# A helical minibinder against a Streptomycetaceae UTRA domain-containing protein

The starting design is a 63-residue minibinder that lays two helices and their connecting loop against its target, a UTRA domain-containing protein from Streptomycetaceae. All structures and binding outcomes here are computational predictions, and none has been measured.

Target sequence: MAPPPWPLETRTTKRGNPVSMTGTVYTRAHAIKDGLLIEADPGIVEEMEFPAPVAMTEAVYRDCVAVPEAYAWTTGIRLDETEREWDLLLTASRAIKAAAGSGRQPRLALTLYRVPTDGTTRDARRVTLVAESSPGDHGERVITIMRPTERLPY

Starting design: MKSPFGEINEEEYRKYKKILDALYEEFFELMKKGASVEEVNKLSELRKAIRELIKDYKERKKQ

Modelled complex:
Amino acid sequence: MAPPPWPLETRTTKRGNPVSMTGTVYTRAHAIKDGLLIEADPGIVEEMEFPAPVAMTEAVYRDCVAVPEAYAWTTGIRLDETEREWDLLLTASRAIKAAAGSGRQPRLALTLYRVPTDGTTRDARRVTLVAESSPGDHGERVITIMRPTERLPY
Amino acid sequence: MKSPFGEINEEEYRKYKKILDALYEEFFELMKKGASVEEVNKLSELRKAIRELIKDYKERKKQ
Repeated sequence: MAPPPWPLETRTTKRGNPVSMTGTVYTRAHAIKDGLLIEADPGIVEEMEFPAPVAMTEAVYRDCVAVPEAYAWTTGIRLDETEREWDLLLTASRAIKAAAGSGRQPRLALTLYRVPTDGTTRDARRVTLVAESSPGDHGERVITIMRPTERLPY
Repeated sequence: MKSPFGEINEEEYRKYKKILDALYEEFFELMKKGASVEEVNKLSELRKAIRELIKDYKERKKQ
């Protein structure tokens, strides 16, 4: 007996898609609407020439992109959220391009350096993330950037 | 070939794309060594200016 990979998510039918109690499937679009996934800026996605739509988990967004108002007020440090997102997506784009030809590698480790927003340092620090390629709601390829311990919420 | 108000032509576009690549390498190495927020912000502002020129060029070419 195997444990489910997403214990809070849904029951799945034998055909693979999770089904809610009302018969609706929890989708990537639902996860985005609910704030579990944050869509990457489409302008940056286009700039980096990603072959697929890109999103990140809330945890990645909060750690690597967001600059809380409290952080700026508490530390006097100014960081630019757009530039932080740009660094994240550039890092992912370059890692994916470098792995081209590896074939069947659905998860790719990323090394990102960013200034943490928890007030512990004024210096850039390393964080390890993963980029995962998977089918979207319509069978298209999508890319999700997440922490190594995270799984898709659908 | 030249833009009168900060627009760039195709030759300048290719040049700035190469400059962005070089800045990525410099930025990555600086960050890896534990760059201060001041260093990060300085390079970020330069990259941002170049990115905007490239973005404007690409938008014009879509017409």

On the binder's first helix, D21 and E25 pair with target R94, Y24 rests against target L90 and R94, and F28, M31 and K32 gather around target Y113. At the turn, binder A35 and V37 make backbone hydrogen bonds to target A124 and R122, respectively. The second helix presents R47, K48 and R51 to an acidic patch formed by target E47, D80, E83 and D87.

Each variant is built on the best design so far, the template, and compared with it.

## S44->V

Predicted binding strength for the S44->V variant seems level with the template. The serine lies against target E83, whereas valine meets target L79. The binder shifts, gaining packing along its first helix but losing the backbone hydrogen bonds at the turn. These changes may offset each other, and the template keeps serine.

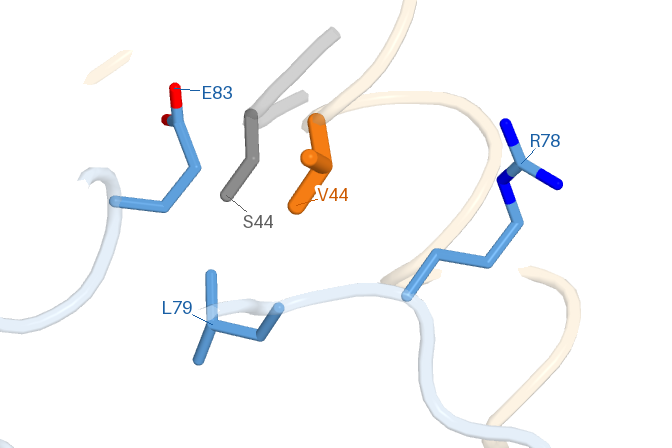
Binder S44->V, with the old side chain in gray, the new one in orange, and target R78, L79 and E83 in blue. These views use one predicted model apiece and draw its polar contacts as dashes; the text goes by what most predictions agree on, which may be fewer bonds.

## R51->W

Judged against the template, R51->W is predicted to diminish binding. Tryptophan keeps the contact with target W86 and adds T82, but cannot replace arginine's salt bridges to target E47 and E83. Charge probably matters more here than extra packing, and arginine stays.

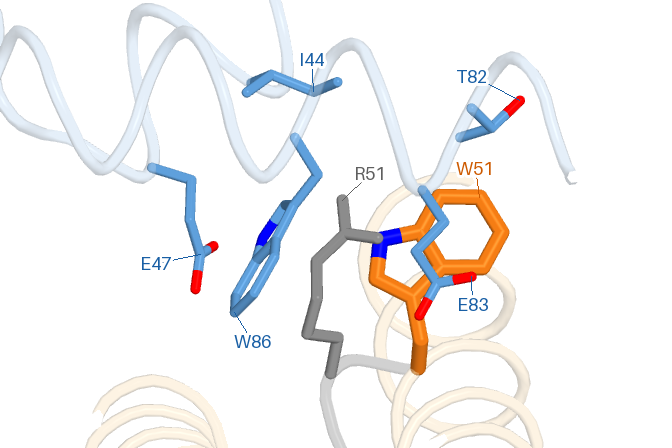
Binder R51->W beside target E47, T82, E83 and W86.

## S36->T

With S36->T, binding is expected to go up. Either side chain only grazes target R122 and D123 from the binder's loop, so local contacts do not explain the gain. Farther away, binder F28 picks up target L90 and R94, and binder K58 replaces R51 as the partner of target E47. This variant becomes the template.

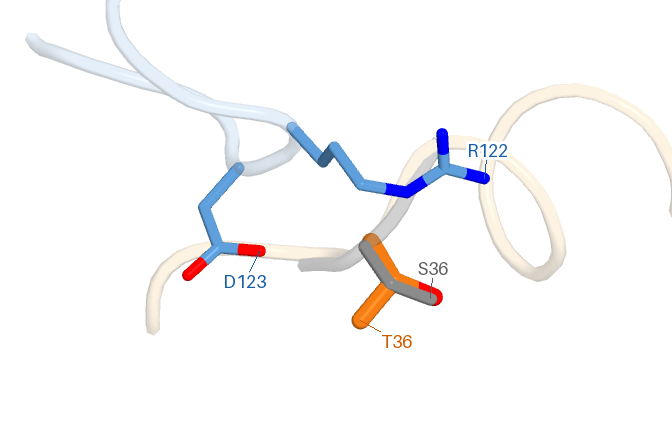
Binder S36->T near target R122 and D123.

## F28->L and N41->Y

The variant combining F28->L and N41->Y shows better predicted binding. Leucine gives up phenylalanine's packing against target L90 and R94 and only brushes target Y113. Tyrosine trades asparagine's hydrogen bond to the target R78 backbone for packing against I77 and R78, while binder V37 and V40 gain contacts with target Y71 and V115. Fuller coverage of the target's loops may be the benefit, though neither mutation is tested alone. Both are carried forward.

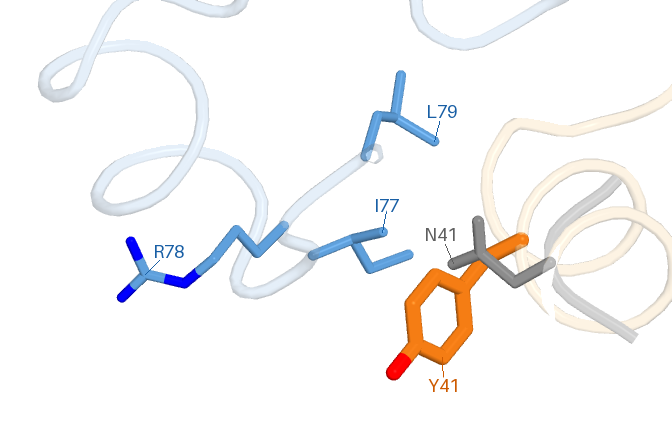
Binder N41->Y beside target I77, R78 and L79.

## M31->F

Computed binding strength for M31->F is far lower than for the template. Methionine touches target Y113, R114 and A124; phenylalanine loses R114, and binder F27 and V37 lose contact with target D87 and Y71, respectively. The rigid ring may be too bulky to let its neighbours settle. The template is unchanged.

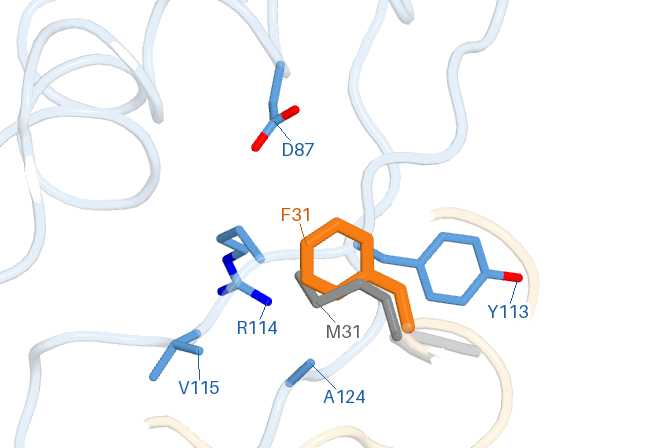
Binder M31->F among target Y113, R114, V115 and A124.

## T36->S and R47->A

Relative to the template, T36->S with R47->A gives greatly diminished binding in the model. Position 36 remains at the fringe of the interface, while alanine removes the salt bridge from binder R47 to target D87. That loss is a plausible cause, but the pair also undoes the earlier favourable threonine mutation, so both may contribute. Neither is kept.

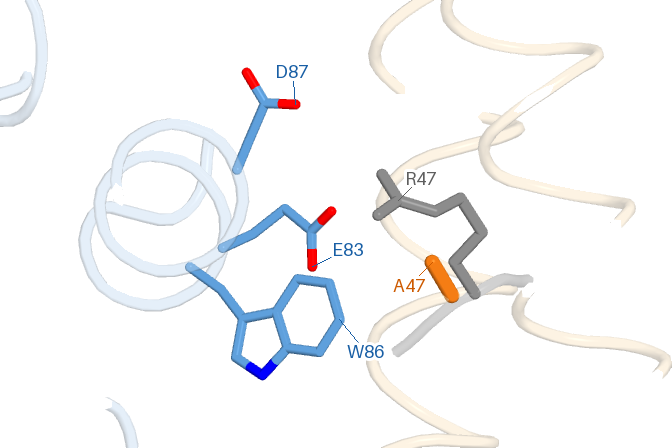
Binder R47->A near target E83, W86 and D87.

## L46->I

If L46->I is applied, binding is expected to stay about flat. Neither side chain makes a lasting contact with the target, which probably explains why the swap matters so little. Leucine stays.

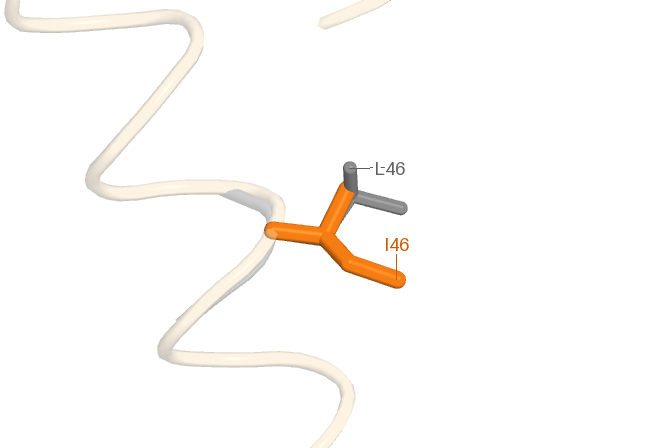
Binder L46->I, with no target residue close enough to draw.

## V37->W

The V37->W variant shows much poorer predicted binding. Valine nestles among target Y71, I77, L79, V115 and R122, its backbone hydrogen-bonded to that of R122. Tryptophan reaches only target I77 and R78, and the hydrogen bond disappears. The pocket appears too small for an indole, and valine is retained.

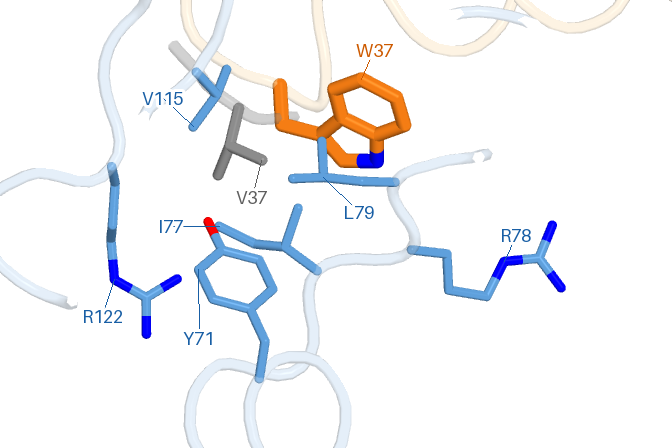
Binder V37->W with target Y71, I77, R78, L79, V115 and R122.

## A22->E

Modelled binding strength for A22->E seems level with the template. Neither alanine nor glutamate engages the target steadily from this spot on the first helix, so the new charge apparently finds no partner. The mutation is not adopted.

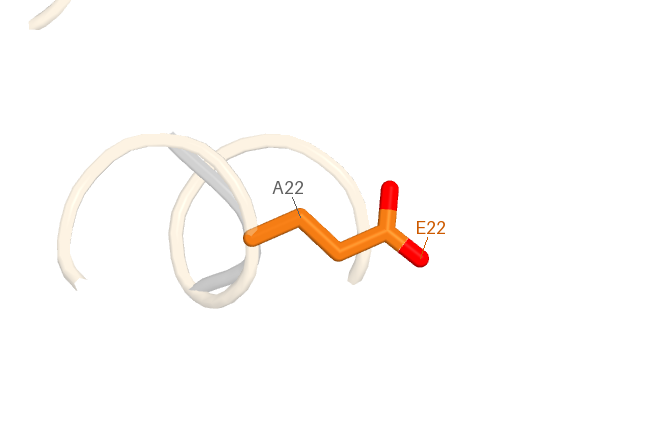
Binder A22->E, with no target residue near enough to show.

## S44->R

Against the template, S44->R is predicted to weaken binding severely. Serine makes only glancing contact with target E83, and the arginine variant cannot be placed reliably, leaving no new contacts to interpret. A positive charge might seem suited to this acidic surface, but there may be no room for so long a side chain. Serine remains.

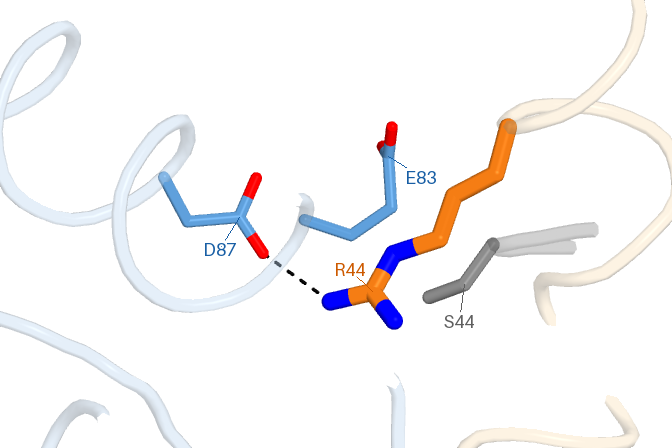
Binder S44->R near target E83 and D87.

## E25->Q

With E25->Q, predicted binding stays roughly flat. Glutamine gives up the salt bridge to target R94 and merely skims that residue, suggesting that this ion pair contributes little, as is common for charges exposed to water. The template keeps glutamate.

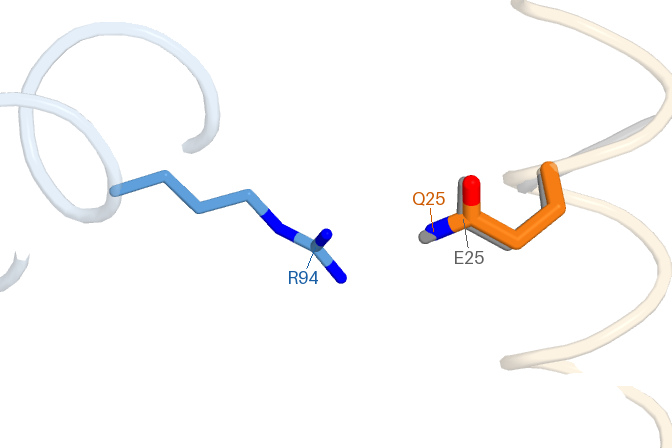
Binder E25->Q beside target R94.

## K58->E

The K58->E variant shows essentially unchanged binding in the model. Reversing the charge breaks the salt bridge to target E47 and leaves no stable contact. This pairing near the binder's C-terminus seems dispensable, but with nothing gained, lysine stays.

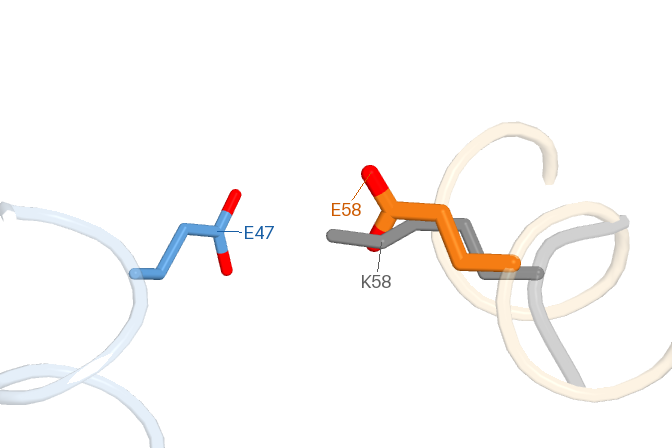
Binder K58->E near target E47.

## F27->N

Predicted binding strength for F27->N is about that of the template. Phenylalanine lies against target D87, which asparagine scarcely reaches. An aromatic ring against a carboxylate may offer little to begin with, and binder E45 also loses its unfavourable proximity to target D80, which could compensate. The mutation is not carried forward.

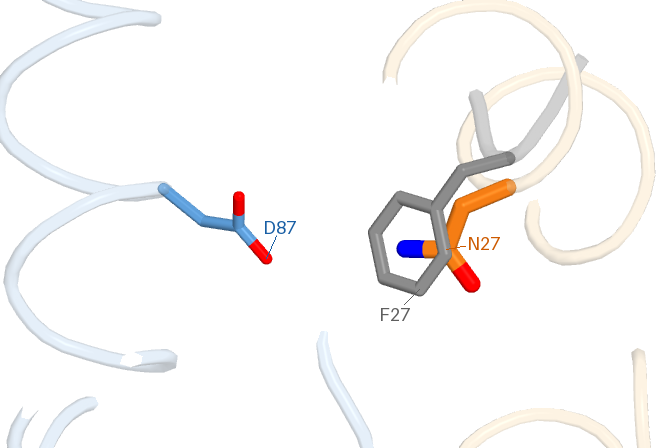
Binder F27->N beside target D87.

## K32->Y

Compared with the template, K32->Y confers diminished binding in the prediction. Both side chains rest on target Y113 and nothing else changes, so the contacts do not explain the drop. Lysine is retained.

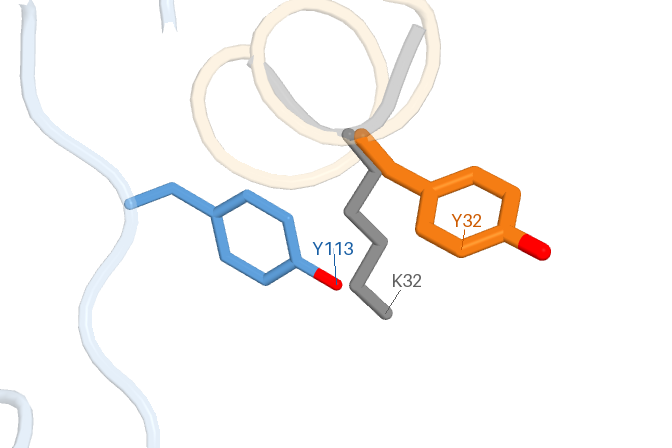
Binder K32->Y beside target Y113.

## F27->L and R47->T

If F27->L and R47->T are applied together, binding is expected to fall sharply. Target D87 loses both the phenylalanine contact and the arginine salt bridge, and the replacements only graze target E83. New contacts elsewhere, including binder L20 against target W86, do not make up for it. Since position 27 tolerates asparagine, losing arginine is the likelier cause, though this pair cannot prove it. Neither mutation is kept.

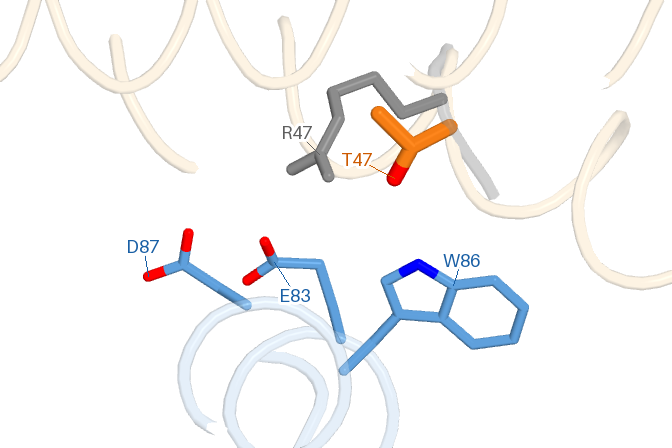
Binder R47->T near target E83, W86 and D87.

## E38->P

The E38->P variant shows poorer computed binding. Proline preserves the contact with target I77 but forfeits the salt bridge to target R122, and neighbouring binder V37 loses target Y71 and V115. The missing charge and the looser seating of valine could both contribute. Glutamate stays.

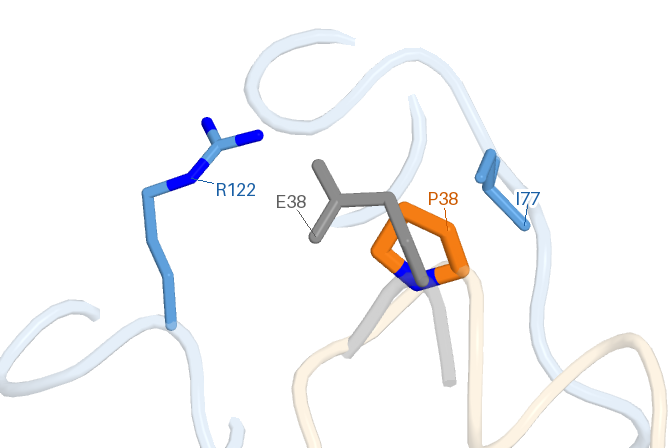
Binder E38->P beside target I77 and R122.

## M31->A

Predicted binding strength for M31->A is higher than for the template. Alanine keeps target Y113 while giving up R114 and A124. Binder F27 moves from target D87 to Y113, binder K17 pairs with target E47, and binder E45 no longer sits close to target D80. Together with the phenylalanine result, this suggests that less bulk at position 31 lets the helix seat better. This variant becomes the template.

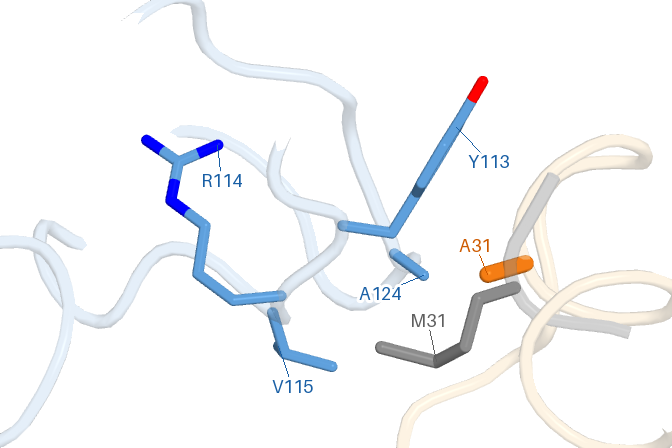
Binder M31->A among target Y113, R114, V115 and A124.

## R47->V and K48->H

Judged against the template, R47->V with K48->H is predicted to diminish binding greatly. In the template, these residues form salt bridges to target D87 and D80, respectively; the variant has no dependable placement on the target. Removing positive charge opposite the acidic patch is the likely problem, though the two effects cannot be separated. Neither mutation is adopted.

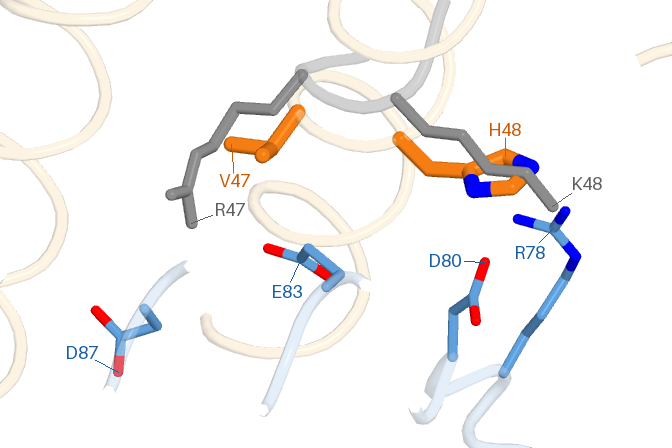
Binder R47->V and K48->H near target R78, D80, E83 and D87.

## The final design: F28->L, M31->A, S36->T and N41->Y

The best design carries F28->L, M31->A, S36->T and N41->Y. It is predicted to bind far better than the starting design, with a confidently modelled interface.

Final sequence: MKSPFGEINEEEYRKYKKILDALYEEFLELAKKGATVEEVYKLSELRKAIRELIKDYKERKKQ

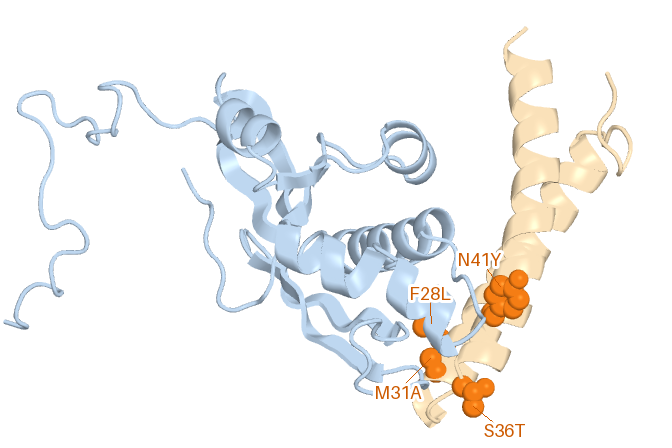
The final complex, with the target in pale blue, the binder in pale orange, and side chains that differ from the start as orange spheres.

## What this target wants from a binder

The predictions favour a close fit around the binder's turn. Binder A35 and V37 hydrogen-bond to the target backbone, the compact V37 fills a largely hydrophobic pocket, and E38 pairs with target R122. Threonine is preferred to serine at binder position 36, and Y41, introduced together with L28, covers the target loop from I77 to L79.

Along the second helix, they favour positive side chains at binder positions 47, 48 and 51, facing target D87, D80 and E83, although only R51 is tested alone. On the first helix, Y24 lies across target D87, L90 and R94 and hydrogen-bonds to T91, but is never varied. Opposite target Y113, a small residue does best at binder position 31, and lysine beats tyrosine at 32.

The models argue against bulky side chains at binder positions 31, 37 and 44, proline at 38, and stripping positive charge from the face that meets the acidic patch. The single mutations tried at binder positions 22, 25, 27, 46 and 58 make little predicted difference, even where they remove a salt bridge, so a visible contact is not necessarily one the interface depends on.